# Side-chain variants of a minibinder against a Hyphomicrobiales protein kinase

A surface made of helices asks a binder to cover exposed nonpolar side chains while accommodating the charged and polar groups between them. The site considered here, on a protein kinase from Hyphomicrobiales, mixes leucine, valine, methionine and alanine with acidic, basic and neutral polar residues. The sequence shown may be one domain of that protein.

Target sequence: MSLQKLARELDETARQTALMVEGVTEALEILAESPASQDASVRNAVQLIITALQGQDRIEQRCHNMALAVRQFALLPPTAPDSVYDEIWSSLTLDELRVPSLSGIAARHSHGEAELF

The binder is a helical protein of 90 residues that meets the target mainly through helices 1 and 5, with further contacts from helix 4 and the loop before it.

Starting design: SSDRLRRRRLRRARRELRRHARRVGVSDEEFDEIFEEDEEELDENLDIIVRLGIRGLRNLSDNEIAEKIDAFYEFNRGFLRVVLRIIEAA

Here is the predicted structure of the unmutated complex.
């Protein structure tokens, strides 16, 4: 099996991590620039952190599933057919790694477009 | 090019996180213990993970790839633990 799927999913994980880091960085700048008693700024920073924690949960699931898949690849003989690799991907619990239409790339398009069905 | 920008942002974020940690009294030793890696090792692991493409993956064994994914995960855990420590201390 081509390594293209693994490379694509690692790249998507890096993209999700960058978004989380940007959100946290913004929250820290708000806290550093705001007076301690300014409730609105604190609430905004807290919301950014909550969003980042939600992103971390997804990143954690992606990393756990990809590492599990790769460790299973490591147990295969060099001559293992591509269908065995496909079975390993299909056995994962995270839908966006298992089902191509739910991958991070597809999810990004769904968020950015109106759906007509 | 977008991979290089992502890596630069991650490295900058770690530097900014350490700066904020110092402001609230988290020592560099405590920061490094929470984050679990020194800065040079982290930069190397981030660089490999962010730049992994077909050629990068072909140069690593499956066990090495899994270890790099685990290191990337530990970076994310460490990053958020320090953020939570900073918020608690503020």
């Amino acid at each position: 099996m081509s390594l293209q799927k693994l490379a694509r999913e690692l790249d998507e994980t890096a993209r999700q991590t960058a978004l989380m880091v940007e959100g946290v960085t913004e929250a820290l700048e708000i806290l550093a620039e705001s007076p301690a008693s300014q409730d609105a700024s604190v609430r905004n920073a807290v919301q950014l952190i909550i969003t980042a924690l939600q992103g971390q949960d997804r990143i954690e699931q992606r990393c756990h599933n990809m590492a599990l898949a790769v460790r299973q690849f490591a147990l295969l003989p060099p001559t293992a057919p591509d269908s065995v690799y496909d079975e390993i991907w299909s056995s994962l619990t995270l839908d966006e790694l298992r089902v191509p239409s739910l991958s991070g790339i597809a999810a990004r398009h769904s968020h950015g477009e109106a759906e007509l069905f | 090019s977008s991979d290089r920008l992502r890596r630069r942002r991650l490295r900058r974020a770690r530097r900014e996180l350490r700066r904020h940690a110092r402001r609230v009294g988290v020592s560099d030793e405590e920061f490094d213990e929470i984050f679990e890696e020194d800065e040079e090792e982290l930069d190397e692991n981030l660089d490999i993970i962010v730049r992994l493409g077909i050629r990068g993956l072909r140069n690593l064994s499956d066990n090495e790839i899994a270890e790099k994914i685990d290191a990337f995960y530990e970076f994310n855990r460490g990053f958020l633990r320090v953020v939570l420590r900073i918020i608690e201390a503020a």

All structures and effects on binding described here come from computational prediction, and none is measured in a laboratory. Each trial mutates the incumbent, meaning the best design so far, and is compared with it.

Trial 1. Phe72Ala/Ile86Leu changes binder helix 5, where Phe72 rests against target Thr13 and Thr17 and Ile86 grazes target Leu28. Predicted affinity is lower than for the starting design, which remains the incumbent. The variant has no reliable modelled placement, so its contacts are unknown. Removing the aromatic ring may leave a gap, but the effects of the two mutations cannot be separated.

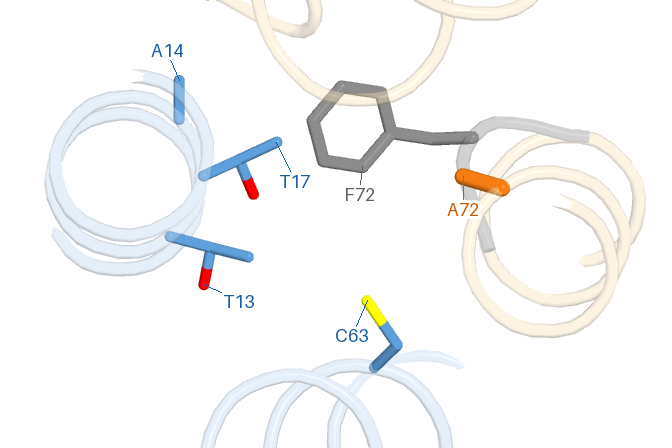
Binder Phe72Ala near target Thr13, Ala14, Thr17 and Cys63, with the old side chain gray, the new one orange and target residues blue. The close-ups each come from a single predicted structure, whose polar contacts are dashed; a bond that most other predictions lack is treated as absent in the text.

Trial 2. Gly53Val adds a branched side chain at a binder loop position that lightly touches target Ala7. The mutation is predicted to be harmful, and the binding geometry is uncertain. The loop may need a backbone conformation that valine adopts poorly, or it may lack room for the side chain.

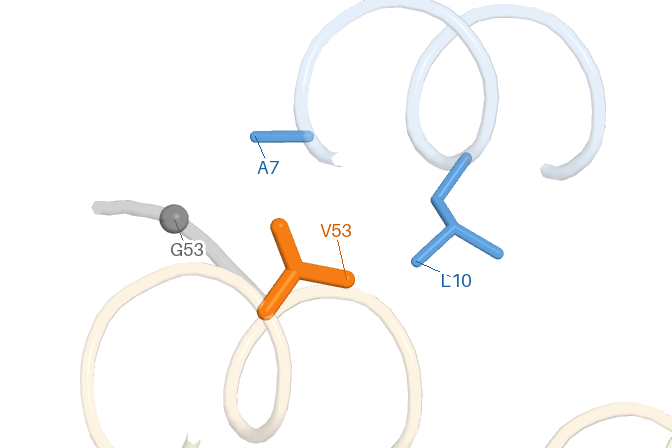
Binder Gly53Val beside target Ala7 and Leu10.

Trial 3. His20Val/Ala66Glu alters both main binder helices: His20 in helix 1 contacts target Leu28, and Ala66 in helix 5 lies against target Val70 and Arg71. The variant is inferior by the score and yields no dependable complex. Glutamate could in principle pair with the target arginine, but any such benefit seems outweighed by its bulk or by the loss of histidine.

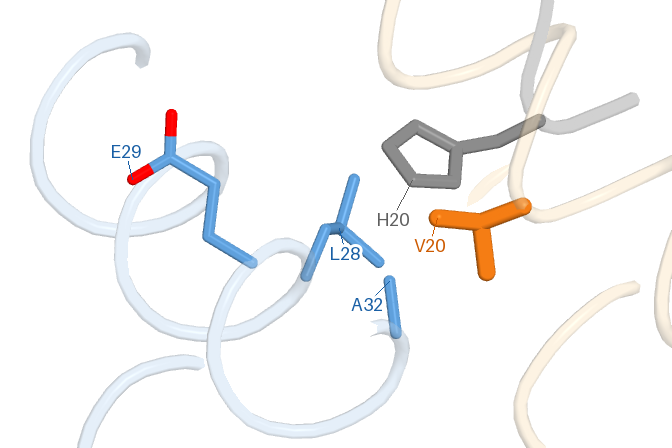
Binder His20Val with target Leu28, Glu29 and Ala32.

Trial 4. Ala13Leu enlarges a residue of binder helix 1 that sits against target Val21. Predicted affinity decreases, and the binder cannot be placed with confidence. Although leucine suits valine chemically, the helices probably approach too closely here to admit it.

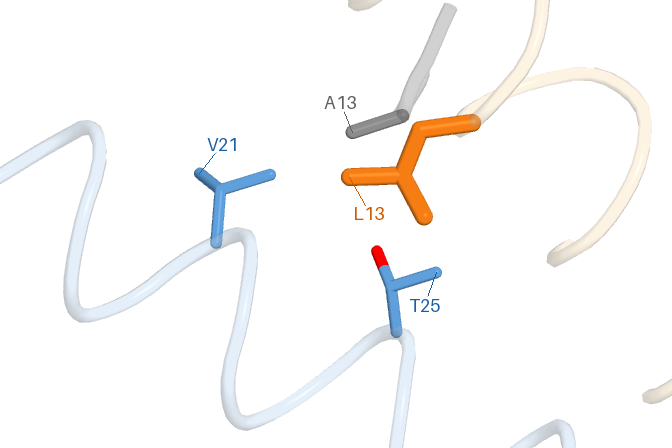
Binder Ala13Leu opposite target Val21 and Thr25.

Trial 5. Arg58Phe replaces an arginine in binder helix 4 that leans on target Leu3. Predicted affinity is lower, with no trustworthy arrangement of the chains. A rigid ring may fail to reproduce the contact of a flexible side chain whose charged tip can remain in water.

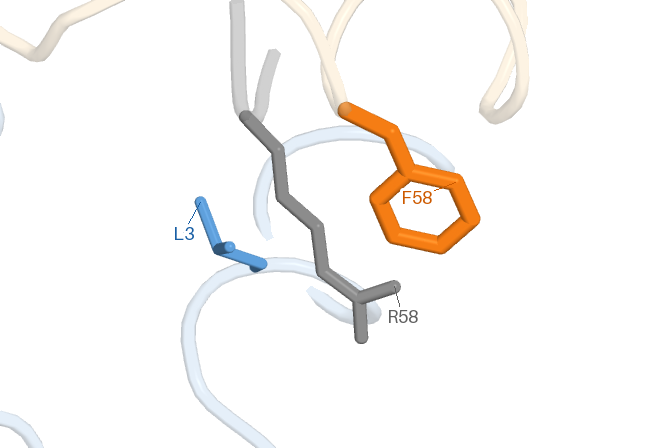
Binder Arg58Phe next to target Leu3.

Trial 6. Leu57Phe changes the neighbouring position in binder helix 4, where leucine nestles among target Leu3, Leu6 and Ala7. The variant is inferior by the score, and its contacts cannot be assigned. Since both side chains are nonpolar, size or shape is the likelier cause.

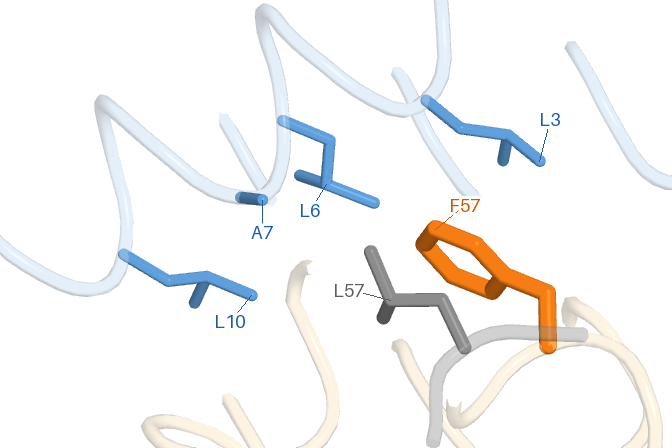
Binder Leu57Phe among target Leu3, Leu6, Ala7 and Leu10.

Trial 7. Leu57Val/Ile65Asn shortens the same binder leucine, which contacts target Leu3, Leu6 and Ala7, and replaces a helix 5 isoleucine that touches target Val70. The pair is predicted to be harmful, leaving the complex poorly defined. Valine may not reach as far as leucine, and asparagine brings an amide to a nonpolar surface. Either could account for the result.

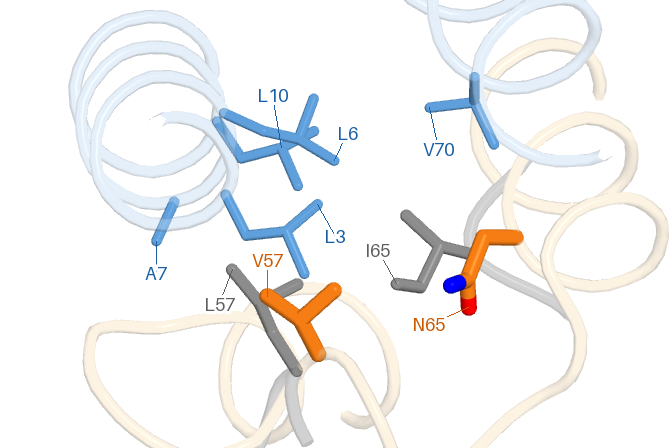
Binder Leu57Val/Ile65Asn with target Leu3, Leu6, Ala7, Leu10 and Val70.

Trial 8. Ile69Lys introduces a charge in binder helix 5, where isoleucine is surrounded by target Leu10, Cys63, Met66 and Ala67. Predicted affinity decreases, and no convincing binding mode emerges. Lysine would probably have to shed water in this largely nonpolar patch without gaining an acidic partner.

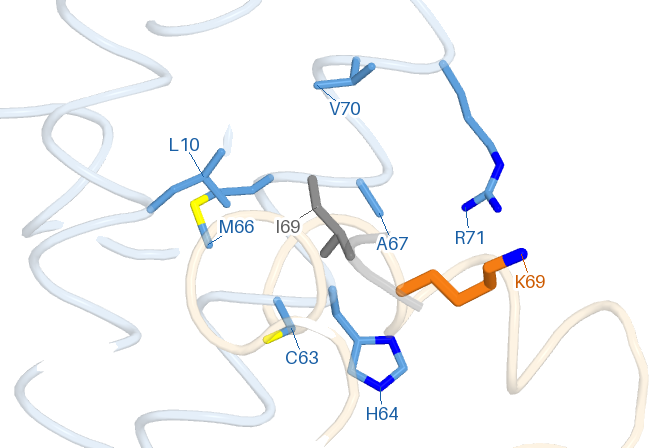
Binder Ile69Lys, laid onto the earlier design's pose, near target Leu10, Cys63, Met66 and Ala67.

Trial 9. Asn76Gly removes a side chain from binder helix 5 that makes only marginal contact with target Thr17, Met20 and Ile59. Predicted affinity increases greatly, and the variant becomes the incumbent. Gly76 itself only brushes target Met20 and Gln56. Elsewhere, binder Leu10 gains contact with target Thr17 and Ala18, binder Tyr73 exchanges its hydrogen bond to target Glu60 for a backbone hydrogen bond with target Gln56, and binder Phe72 leaves target Thr17. Glycine usually destabilizes a helix, so the gain suggests that removing an awkward amide lets the surrounding surfaces settle together.

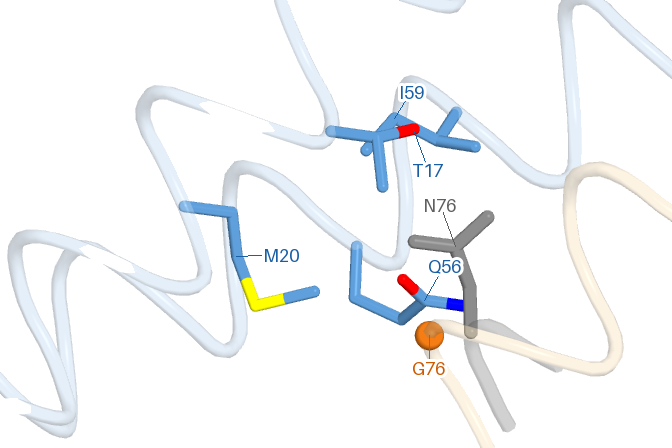
Binder Asn76Gly facing target Thr17, Met20, Gln56 and Ile59.

Trial 10. Arg77Val replaces the next residue of binder helix 5, which lies against target Glu60. Predicted affinity is much lower than for the Gly76 incumbent, and the binder's position becomes uncertain. Valine lacks the reach and positive charge that suit glutamate, and its modest helix propensity may be costly next to glycine.

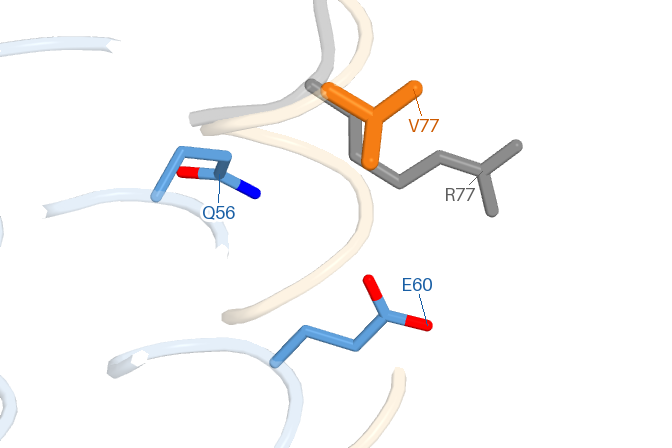
Binder Arg77Val near target Gln56 and Glu60.

Trial 11. Arg6Gln/Phe79Leu affects binder Arg6 in helix 1, which forms a salt bridge with target Asp11 and touches target Ala14, and binder Phe79 in helix 5, which covers target Val21 and Val24. The variant is far inferior by the score and gives no reliable structure of the complex. Loss of the charge pair, reduced nonpolar coverage or both may be responsible.

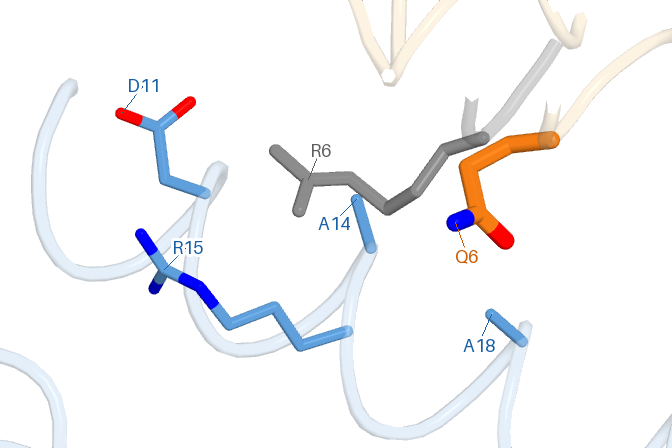
Binder Arg6Gln with target Asp11, Ala14, Arg15 and Ala18.

Trial 12. Asp62Tyr/Leu80Met changes distant parts of binder helix 5. Asp62 contacts target Val70 and Ala74 and hydrogen bonds to the latter's backbone, while Leu80 meets target Met20, Leu53 and Gln56. Predicted affinity is higher, and both mutations are carried forward. Tyr62 loses the hydrogen bond but keeps the packing and adds target Met1 and Phe73. Met80 retains the leucine's partners and also reaches target Val24 and Ala52. Broader nonpolar contact plausibly explains the gain, although neither mutation can be credited alone.

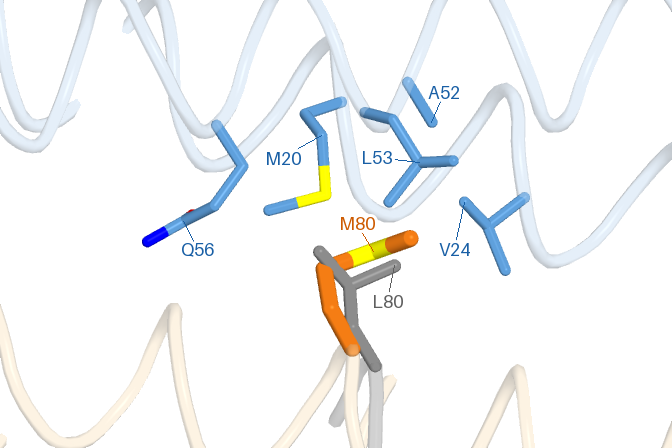
Binder Leu80Met among target Met20, Val24, Ala52, Leu53 and Gln56.

Trial 13. Leu52Val shortens a binder loop residue that rests on target Leu10. The mutation is predicted to be helpful and joins the incumbent. Val52 touches both Leu10 and Asp11 of the target, and binder Phe72 also gains target Leu10. Target Glu29 acquires a salt bridge with binder Arg19 and a hydrogen bond with binder His20, while binder Asp3 no longer lies near the like charge of target Asp11. These scattered changes suggest that the smaller residue permits a favorable shift of the whole binder.

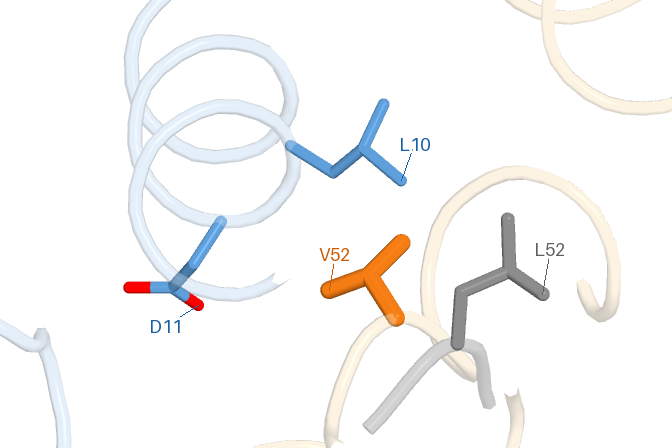
Binder Leu52Val beside target Leu10 and Asp11.

Trial 14. Arg9Leu replaces an arginine in binder helix 1 that lies along target Glu22 and forms a salt bridge with it. Predicted affinity decreases. Leu9 contacts target Ala18, Val21 and Glu22 but cannot pair with the charge. Some packing is gained elsewhere, yet binder Val52 and Phe72 lose target Leu10, and binder Asp3 again approaches target Asp11. The salt bridge appears to be worth more than the added nonpolar contact, perhaps because it helps align the helix.

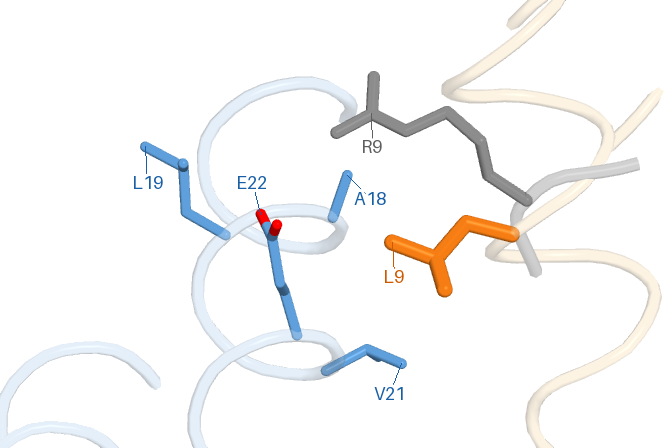
Binder Arg9Leu opposite target Ala18, Leu19, Val21 and Glu22.

Trial 15. Phe79Leu, now on its own, removes the binder ring that spans target Val21 and Val24. It is predicted to be strongly harmful. Leu79 keeps only target Val21. Despite some new packing elsewhere, binder Leu10 loses target Ala18, and binder His20 loses its contact and hydrogen bond with target Glu29. The ring's breadth seems necessary to cover both valines, and its removal may also have contributed to the result of trial 11.

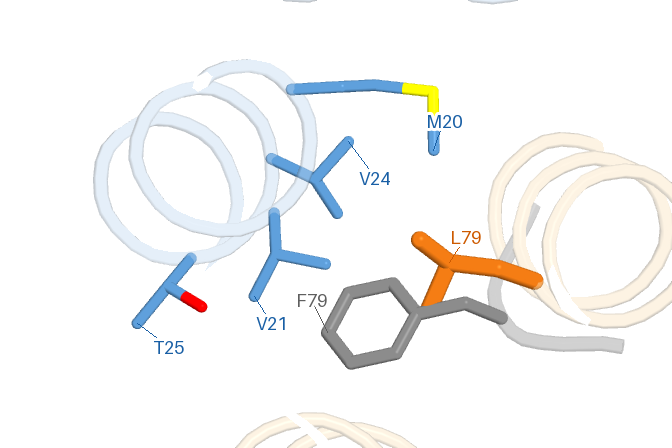
Binder Phe79Leu with target Met20, Val21, Val24 and Thr25.

Trial 16. Leu10Gln/Asn63Asp changes binder Leu10 in helix 1, which sits on target Thr17 and Ala18, and binder Asn63 in helix 5, which scarcely reaches target Ala74. Predicted affinity is much lower, and the modelled interface is too uncertain to interpret. Burying a polar amide in place of leucine is a plausible cause, but an effect of the new negative charge cannot be excluded.

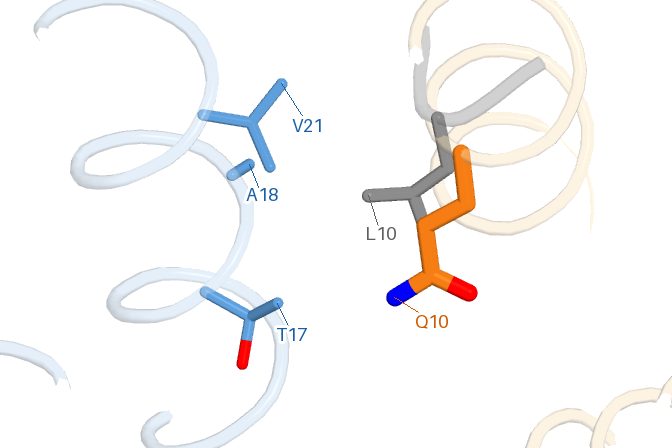
Binder Leu10Gln near target Thr17, Ala18 and Val21.

Trial 17. Val24Leu enlarges a residue of binder helix 1 that has no consistent contact with the target. Predicted affinity decreases sharply. Leucine likewise finds no steady partner. Binder Arg23 loses target Ala32 and binder Phe72 loses target Leu10, while binder Ala66 gains target Val70. These contacts do not readily explain so large an effect, which might stem from altered packing within the binder.

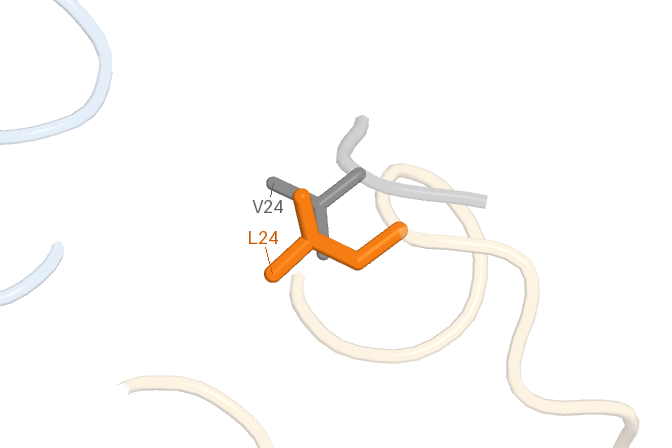
Binder Val24Leu, with no target residue close enough to be drawn.

Trial 18. Arg9Leu/Tyr73Ala removes the binder arginine paired with target Glu22 and truncates the helix 5 tyrosine, which contacts target Glu60 and Cys63 and makes a backbone hydrogen bond with target Gln56. The variant is far inferior by the score. Leu9 touches only target Ala18, and Ala73 only target Cys63. Other packing rearranges, with binder Val52 losing target Leu10 and Asp11. Because Arg9Leu alone costs less on the same incumbent, loss of the tyrosine probably adds to the penalty.

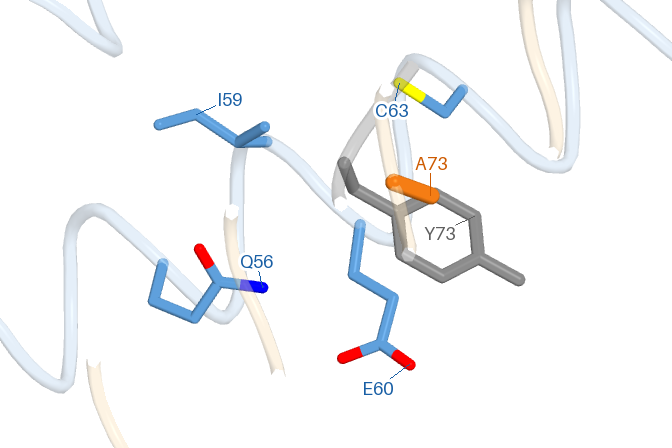
Binder Tyr73Ala facing target Gln56, Ile59, Glu60 and Cys63.

Trial 19. Ala66Lys/Ile86Tyr enlarges two residues of binder helix 5, which contact target Arg71 and Leu28, respectively. The pair is predicted to be very harmful, and the chains have no dependable arrangement. Lysine could repel the target arginine and tyrosine could crowd the target leucine, but their separate effects are unknown.

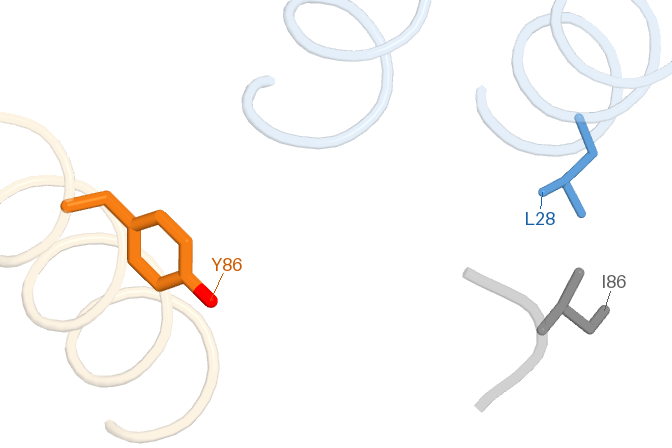
Binder Ile86Tyr, laid onto the earlier design's pose, beside target Leu28.

The best design overall is the incumbent from trial 13, which carries Leu52Val/Asp62Tyr/Asn76Gly/Leu80Met. Its predicted affinity is much higher than that of the starting design, and its interface is modelled with confidence.

Final design: SSDRLRRRRLRRARRELRRHARRVGVSDEEFDEIFEEDEEELDENLDIIVRVGIRGLRNLSYNEIAEKIDAFYEFGRGFMRVVLRIIEAA

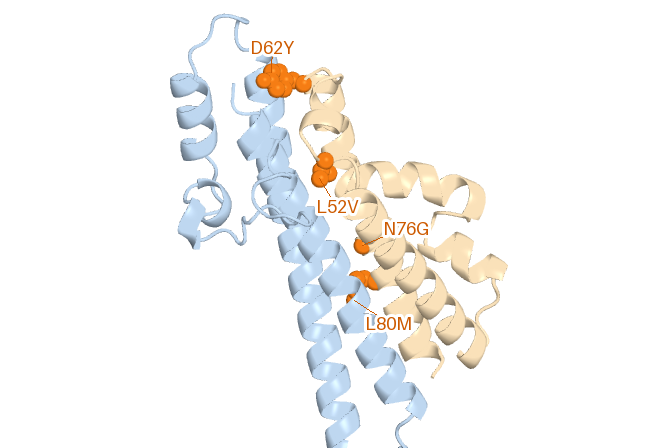
The whole final complex, with the target pale blue, the binder pale orange and the side chains that differ from the start as orange spheres.

Against this target, the predictions favor a closely fitted nonpolar face along binder helix 5. Glycine in place of asparagine at binder position 76, opposite target Met20 and Gln56, gives the largest gain. Aromatic residues are preferred nearby: binder Phe79 across target Val21 and Val24, probably binder Tyr73 against target Glu60 and Cys63, and less certainly binder Phe72 by target Thr13. Aliphatic residues suit the patch around target Leu10, which receives binder Val52, Leu57 and Ile69. Binder Tyr62 and Met80, supported only as a pair, extend the coverage to target Phe73 and Ala52.

The predictions also favor complementary charges around this face. Binder Arg6, Arg9, Arg19 and Arg77 pair with target Asp11, Glu22, Glu29 and Glu60, respectively, and binder Asp70 pairs with target Arg71. Single mutations support keeping the arginines at binder positions 9 and 77. The changes predicted to be worth avoiding in the binder are nonpolar replacements of those arginines or of Arg58, lysine at position 69, leucine at position 79, and added bulk at Ala13, Gly53, Leu57 or even Val24, which has no steady contact with the target.